The target is a helix-turn-helix domain-containing protein from Burkholderiaceae.

Target sequence, possibly a single domain of the protein: MQTLDKPTVCEQLAISERTLDGWVREGRFPPPVRVGKRCYWAAEAIQTWYAAQFAAQLAFNPSLGRRPTGVPASTKQKTR

Starting nanobody, numbered sequentially along the chain like the target: QVQLVESGGGLVQAGDSLRLSCAASGRGFTILIMAWFRQAPGKEREFVAAIALPFDITYYADSVRGRFTISKDNAKNTVNLRMNSLKSEDTAIYYCAALPRKRGSDDYDFSALYYWGQGTQVTVSS

Predicted starting complex, target first:
């Protein structure tokens, strides 16, 4: 199965390594497998995590102000 | 600011197909998700389908799974909804919505879709 190192994950998500490290530390991102000083992720784990970020939000009707489980609140709704 | 323009709506008979398109324009952002919602008269707006970038992950409401297909086309800022085997209950105004991310920012706001198009009418007669 394809594995990705930290620079590659950062490139795919367009984030800094500091941000990725913070997400892992805060439990907001799948934990890596550590091999020595290097961190690796399965590509499928990243894609599954990414998909989960939106799935609960999309199941709710956003025009009613409902908030998907586990997603931070947002006050930026332009349609209302 | 993101601007969304829907097209492709119309009047068709049950069993027919239609293809909706949503074009996104604007500066200073990348699009994380493009989604379709619909609202029938007297009903609340409901989710139909979405595609999340850059991994092209697709999501469908159970009521449309297997009949509708969301995809991006040759233009990176255009997303299509191909609707096959249309039913009268698919009659609604279809809205495109987008979740953008500010270019150069590490922030991901997963909590709400921010931008909506004006909608395109789809009417399916029996």
């Amino acid at each position: 199965m394809q594995t990705l190192d930290k620079p590659t994950v950062c490139e795919q998500l367009a984030i800094s390594e500091r941000t990725l490290d913070g997400w892992v530390r805060e439990g907001r991102f799948p934990p890596p497998v550590r091999v020595g000083k290097r961190c690796y992720w399965a590509a499928e784990a990243i894609q599954t995590w990414y998909a989960a970020q939106f799935a609960a939000q999309l199941a709710f009707n956003p025009s009613l102000g409902r908030r998907p489980t586990g997603v931070p609140a947002s006050t930026k709704q332009k349609t209302r | 600011q993101v601007q969304l323009v829907e097209s492709g709506g119309g009047l068709v008979q049950a069993g027919d197909s239609l293809r909706l398109s949503c074009a996104a324009s604007g500066r200073g952002f990348t699009i994380l998700i493009m989604a379709w919602f619909r609202q029938a008269p007297g009903k609340e707006r409901e989710f139909v389908a979405a595609i999340a970038l850059p991994f092209d992950i697709t999501y469908y409401a159970d009521s449309v799974r297997g009949r509708f297909t969301i995809s991006k086309d040759n233009a990176k800022n255009t997303v299509n909804l191909r609707m096959n085997s249309l039913k009268s209950e698919d009659t609604a105004i279809y809205y495109c919505a987008a979740l953008p991310r500010k270019r150069g920012s590490d922030d991901y706001d997963f909590s709400a879709l921010y931008y909506w198009g004006q909608g395109t009418q789809v009417t399916v007669s029996s």

All structures and binding effects described here are computed predictions, and none has been measured.

Q: What happens when F55L replaces a phenylalanine in the binder's CDR2 with leucine?

A: The design comes out behind the starting nanobody in the prediction. The original F55 rests against target Q12, L13, I46, Q47 and Y50, bridging helical stretches that are far apart in sequence. With leucine, the complex has no reliable modelled arrangement, so the new contacts are unknown. Leucine is still hydrophobic, but it probably lacks the broad, flat face needed to cover this patch. F55 stays.

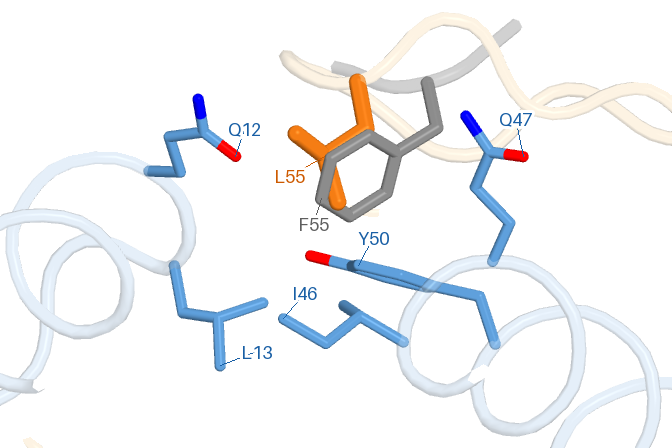
Close-up of F55L with target Q12, L13, I46, Q47 and Y50, showing the old side chain in gray, the new one in orange and the target's residues in blue. In every panel, a dashed line is a polar contact in that particular model; the text counts only contacts that most of the models share.

Q: How does F110Y, which adds a hydroxyl to a ring in the binder's CDR3, compare with the starting design?

A: It falls behind in the prediction. F110 lies against Q53 and F54 on a target helix, and the tyrosine version cannot be placed on the target with confidence. Since the ring itself is preserved, a reasonable inference is that this site is particular about shape and polarity. A hydroxyl needs extra room and, if buried, a hydrogen-bond partner.

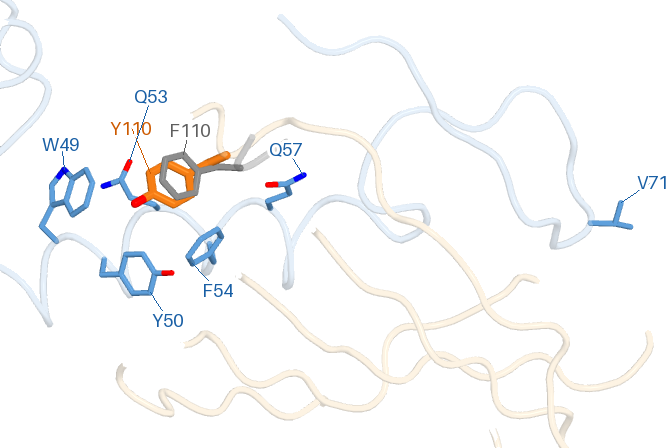
Close-up of F110Y with target W49, Y50, Q53, F54, Q57 and V71.

Q: D106L exchanges an aspartate in CDR3 for leucine. How does it fare?

A: The starting design stays ahead of it in the prediction. Binder D106 hydrogen-bonds to the backbone of target S16 and to the side chains of S16 and T19, while touching I15 and T19. A carboxylate is well suited to accepting bonds from such a cluster of backbone and hydroxyl groups. Leucine is similar in size but cannot accept them, which may explain why its design has no dependable binding geometry.

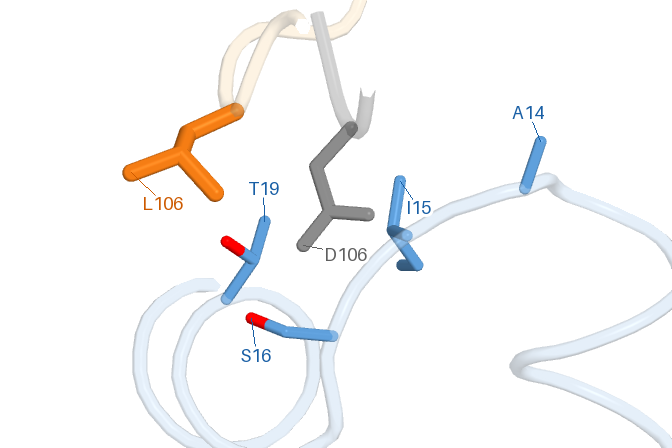
Close-up of D106L with target A14, I15, S16 and T19.

Q: What is the effect of Y108G, which removes a side chain from CDR3?

A: This design comes out behind in the prediction. Binder Y108 nestles against target L13, I15, W23 and Y50 and hydrogen-bonds to the L13 backbone. Tyrosine suits the spot because it offers both a ring for the hydrophobic surface and a polar tip. Glycine has neither and also makes a loop more flexible. Any of these differences could be why the variant's placement is uncertain.

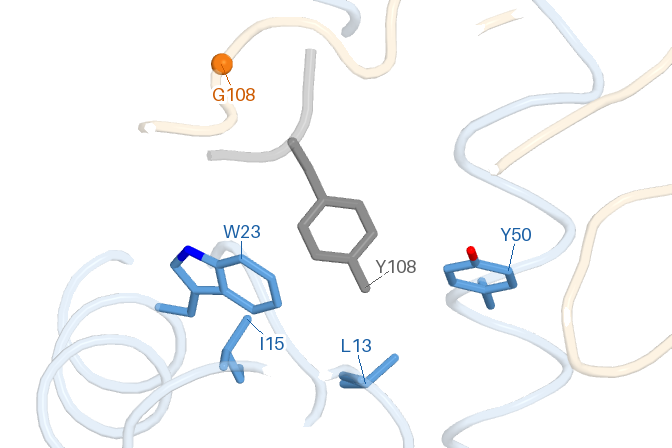
Close-up of Y108G, laid onto the earlier design's pose, with target L13, I15, W23 and Y50.

Q: What does D109E do by lengthening an acidic side chain in CDR3?

A: It comes out about level with the starting design in the prediction. Neither aspartate nor glutamate at binder position 109 keeps a lasting contact with the target, although the binder's position shifts. Preserving the charge at a residue outside the interface seems to matter little here. The change is not carried forward.

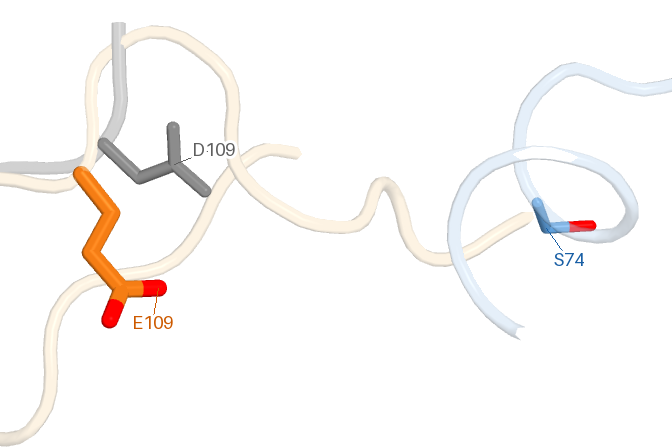
Close-up of D109E with target S74.

Q: Where does D106S, with a small polar residue in CDR3, leave the design?

A: Behind the starting nanobody in the prediction. The aspartate's hydrogen bonds to target S16 and T19 are again at stake, and the serine version gives no trustworthy complex to inspect. Serine can hydrogen-bond, but it is shorter and uncharged. Taken with D106L, this suggests that neither similar bulk nor polarity alone replaces the reach and charge of the carboxylate.

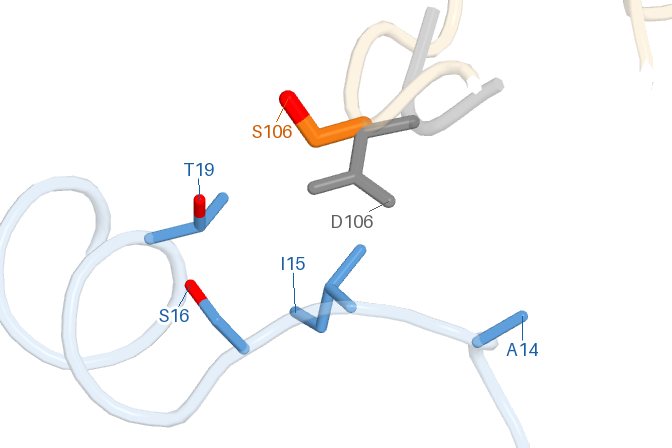
Close-up of D106S with target A14, I15, S16 and T19.

Q: R101Y puts tyrosine in place of a CDR3 arginine. What follows?

A: The prediction puts it behind the starting design. Binder R101 hydrogen-bonds to the backbone of target L13 and A14 and leans on A14, where a helix gives way to a loop. Arginine's long side chain and spread of donors are a good match for exposed backbone carbonyls. Tyrosine's stiff ring and hydroxyl probably cannot reproduce that arrangement, and the way this variant would sit on the target remains unresolved.

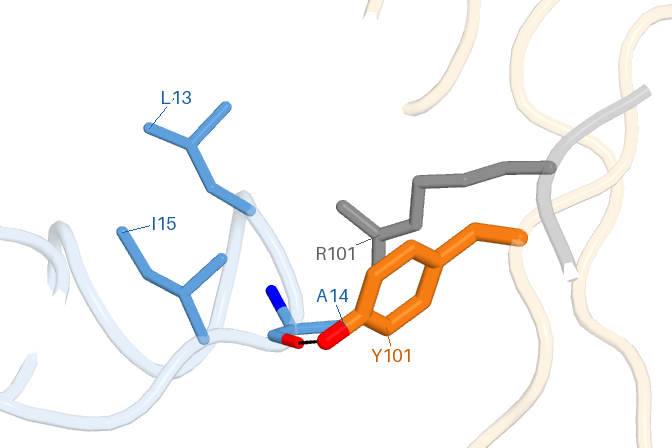
Close-up of R101Y with target L13, A14 and I15.

Q: How does the design respond to D107T, a change from aspartate to threonine in CDR3?

A: It comes out ahead in the prediction. Binder residue 107 has no persistent contact with the target before or after, but the complex adjusts. The neighbouring D106 gains packing against target S16 and loses it against I15, while binder Y59 stops packing against target A51. Removing a charge from the acidic stretch around D106 and D109 might help the loop settle, though the contacts do not establish a cause. D107T is kept, making this the best design so far.

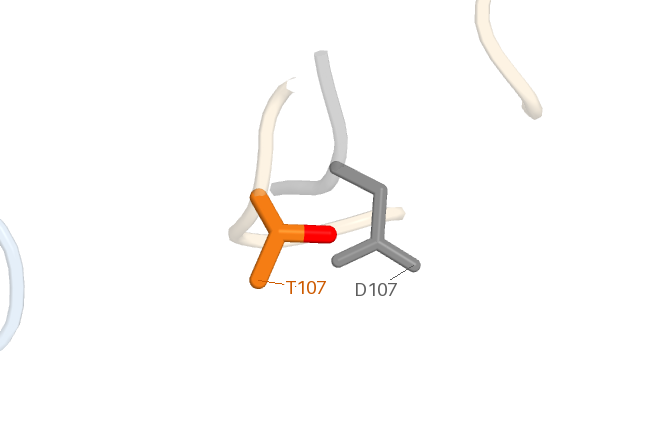
Close-up of D107T, with no target residue near enough to be drawn.

Q: With D107T in place, what comes of L32F in the binder's CDR1?

A: The design lands far behind the best design so far in the prediction. Both leucine and phenylalanine touch target F54, but the binder shifts with the larger residue. Binder Y59 regains its packing against target A51, while D106 loses both its packing against target S16 and its hydrogen bond to that residue's backbone. The ring may be too bulky for this spot, disturbing contacts elsewhere even as it keeps its own.

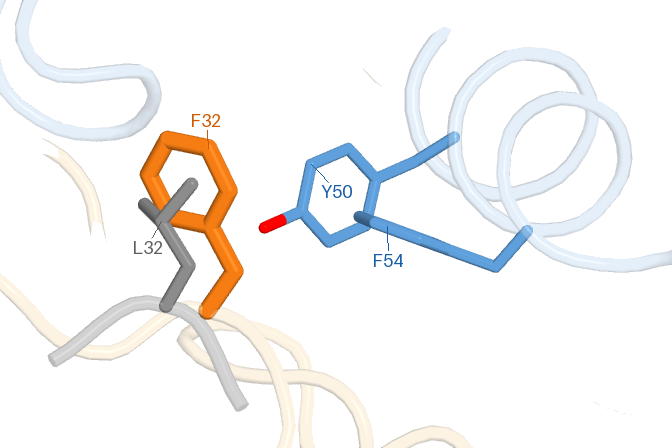
Close-up of L32F with target Y50 and F54.

Q: And if the next CDR1 residue is changed, with I33T?

A: This comes out far behind the best design so far in the prediction. Binder I33 spans target F54 and L58, whereas threonine reaches only F54. The shifted complex gains packing between binder Y59 and target A51, plus a hydrogen bond from the backbone of binder A112 to target Q57, but these evidently do not compensate. Threonine keeps isoleucine's branching while being shorter and more polar, probably a poor trade on this hydrophobic helix face.

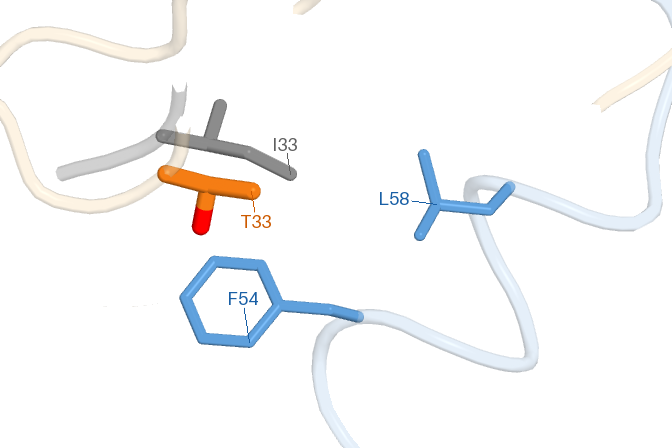
Close-up of I33T with target F54 and L58.

Q: S111N swaps a CDR3 serine for asparagine. How does it compare with the best design so far?

A: It moves ahead in the prediction. Binder S111 only grazes target Q57, while N111 forms a hydrogen bond with it. Asparagine's longer side chain ends in an amide that can both donate and accept, a natural partner for glutamine. As the binder adjusts, its Y114 also bonds to target Q57, and its Y59 packs against target A51 again. These additions plausibly account for the gain, and the best design so far now carries D107T/S111N.

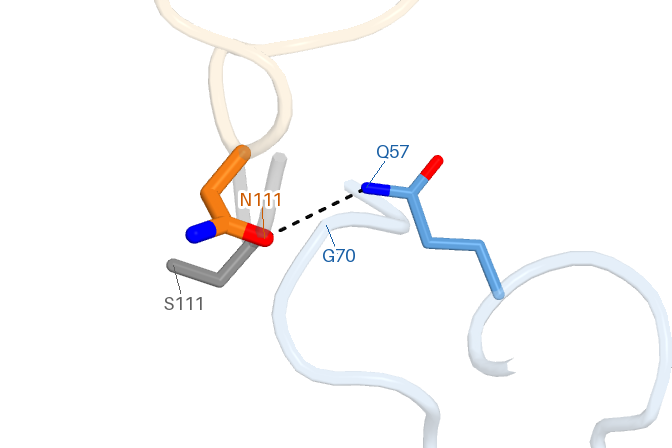
Close-up of S111N with target Q57 and G70.

Q: What happens when L99F is added near the start of CDR3?

A: The prediction places the design far behind the best design so far. Binder L99 touches target F54, and phenylalanine extends that contact to Q57. However, the complex rearranges: binder F110 loses the packing it has by now against target W49 and Y50, and binder Y114 loses its bond to Q57. The larger ring seems to gain its extra contact by displacing more useful ones, so L99 stays.

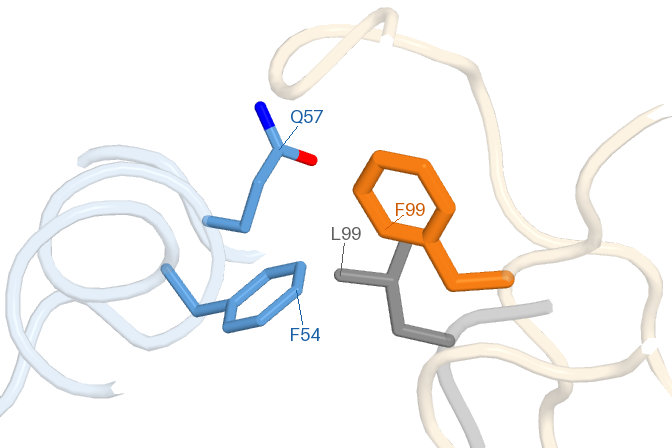
Close-up of L99F with target F54 and Q57.

Q: How does Y59V, from tyrosine to valine in CDR2, turn out?

A: It trails far behind the best design so far in the prediction. Binder Y59 hydrogen-bonds to the backbone of target A51 and rests on A51 and L58. Valine holds no steady contact with the target. The binder also shifts, so that its I33 and A50 come away from target L58 and its F110 from target W49. A short aliphatic side chain apparently cannot span the gap that tyrosine bridges.

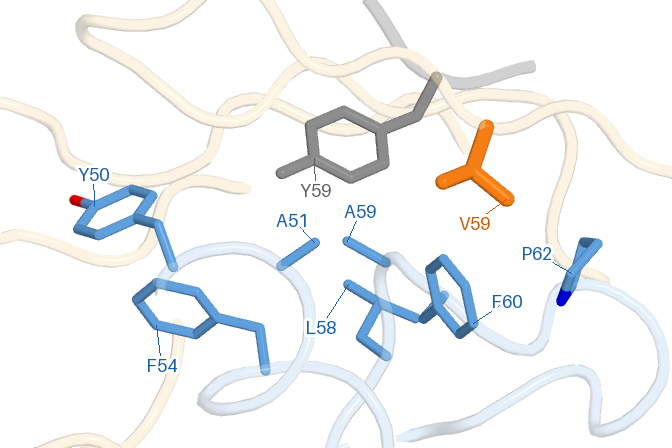
Close-up of Y59V with target Y50, A51, F54, L58, A59, F60 and P62.

Q: What is the result of F110A, which trims a CDR3 side chain to a methyl group?

A: The design comes out far behind in the prediction. In the best design so far, binder F110 sits against target W49, Y50, Q53 and F54, and its backbone hydrogen-bonds to Q57. Alanine could in principle keep a backbone bond, but it would leave most of this aromatic-rich surface uncovered. That loss is a likely reason why no convincing arrangement of the complex emerges.

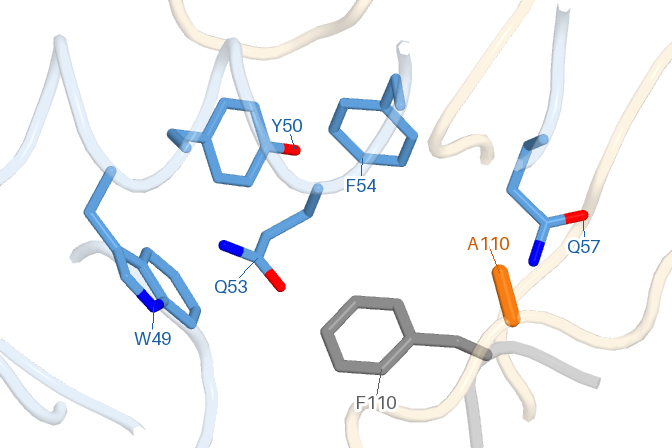
Close-up of F110A with target W49, Y50, Q53, F54 and Q57.

Q: L32W brings tryptophan into CDR1. How does the design do?

A: In the prediction it is far behind the best design so far. Binder L32 packs against target F54, but the tryptophan variant cannot be positioned reliably. Together with L32F, this suggests that the space beside F54 suits a compact hydrophobic residue. An aromatic residue on the target does not necessarily call for another ring opposite it.

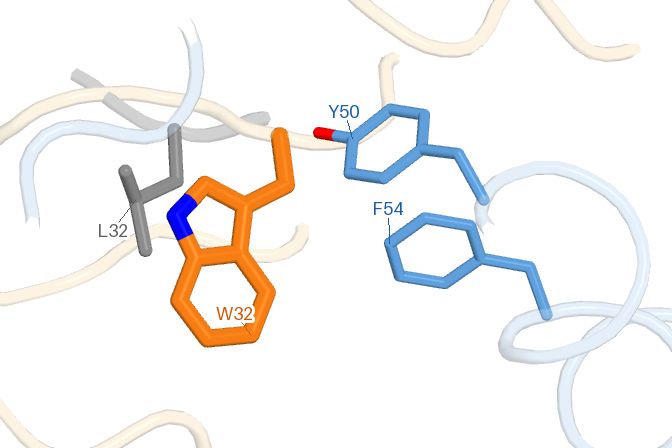
Close-up of L32W with target Y50 and F54.

Q: What about F110L, with leucine at this CDR3 position?

A: It finishes far behind the best design so far in the prediction. Phenylalanine's fit against target W49, Y50, Q53 and F54 gives way to a complex too uncertain to interpret. Tyrosine, alanine and leucine have now all fallen behind at binder position 110. The simplest reading is that the site favors a flat, nonpolar ring of phenylalanine's size, and that hydrophobicity or aromaticity alone is insufficient.

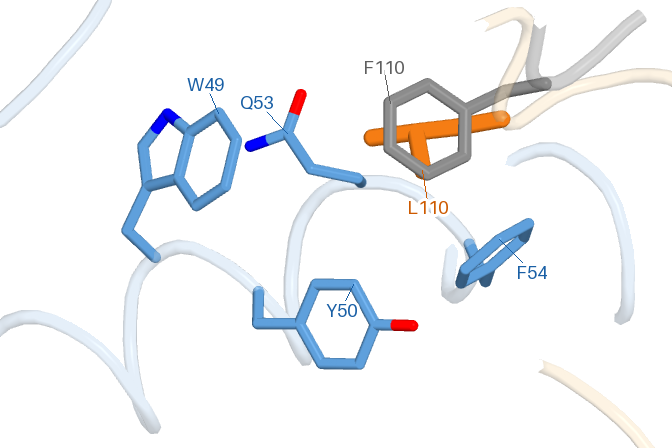
Close-up of F110L with target W49, Y50, Q53 and F54.

Q: Y59I places isoleucine in CDR2. Where does that design stand?

A: Far behind the best design so far in the prediction. Like valine, isoleucine makes no sustained contact with the target, giving up tyrosine's packing on target A51 and L58 and its bond to the A51 backbone. The additional carbon does not restore them. Both replacements lack the ring and the hydroxyl, so these designs cannot tell us which feature matters more.

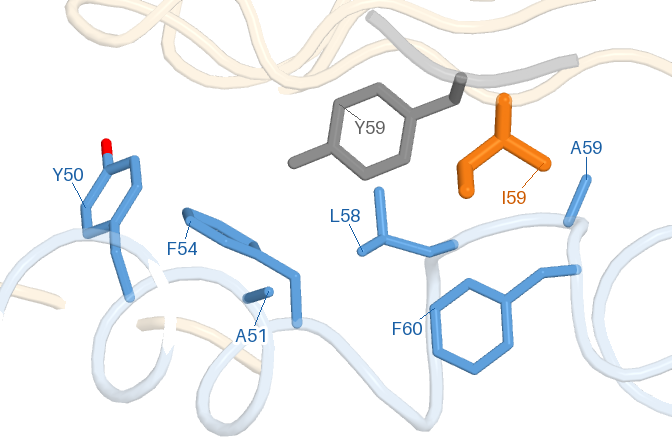
Close-up of Y59I with target Y50, A51, F54, L58, A59 and F60.

Q: What does T58L do by replacing a threonine in the binder's CDR2 with leucine?

A: This design comes out ahead of the best design so far in the prediction. Binder residue 58 has no stable contact with the target as either threonine or leucine. The complex shifts, and the adjacent binder Y59 gains packing against target F54, while binder L99 loses its contact with F54 and binder Y114 its bond to target Q57. The effect is presumably indirect, perhaps through the positioning of Y59, but this mix of gains and losses does not clearly explain it. T58L is kept.

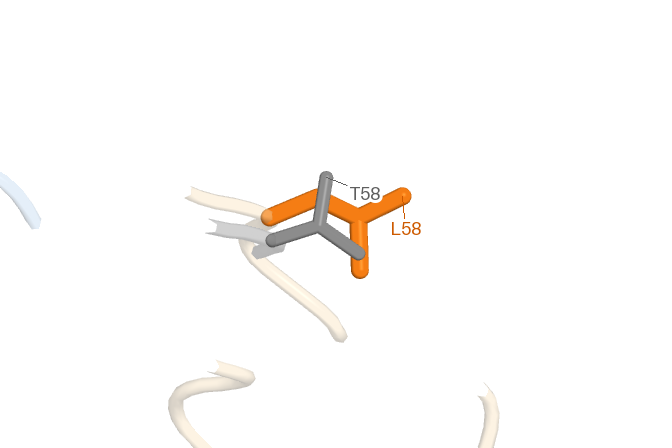
Close-up of T58L, with no target residue near enough to be drawn.

The best design overall carries T58L/D107T/S111N. It comes out far ahead of the starting nanobody in the prediction, and its interface is modelled with confidence.

Final sequence: QVQLVESGGGLVQAGDSLRLSCAASGRGFTILIMAWFRQAPGKEREFVAAIALPFDILYYADSVRGRFTISKDNAKNTVNLRMNSLKSEDTAIYYCAALPRKRGSDTYDFNALYYWGQGTQVTVSS

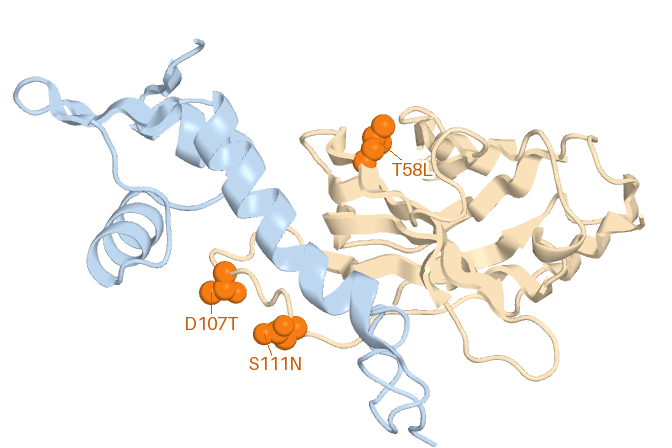
The whole final complex, with the target in pale blue, the binder in pale orange and the side chains that differ from the start as orange spheres.

For this target, the predictions favor a binder that covers the helix face bearing Y50, F54 and L58 with closely fitted hydrophobic and aromatic side chains. On the binder, that means phenylalanine at 55 and 110, tyrosines at 59 and 108 that combine packing with bonds to the target backbone, and aliphatic residues at 32 and 33. Around target L13 to T19, they favor specific polar partners: binder R101 for the L13 and A14 backbone, and binder D106 for S16 and T19.

The predicted gains come from beside these anchors, with leucine at binder position 58, threonine at 107 and asparagine at 111. The first two appear to act indirectly. The third bonds to target Q57 when introduced, although that bond is not among the steady contacts of the final model. The predictions argue against shrinking the aromatic anchors, adding a hydroxyl at binder position 110, making 33 smaller and polar, giving up the charged groups at 101 and 106, or putting rings at 32 and 99 beside target F54.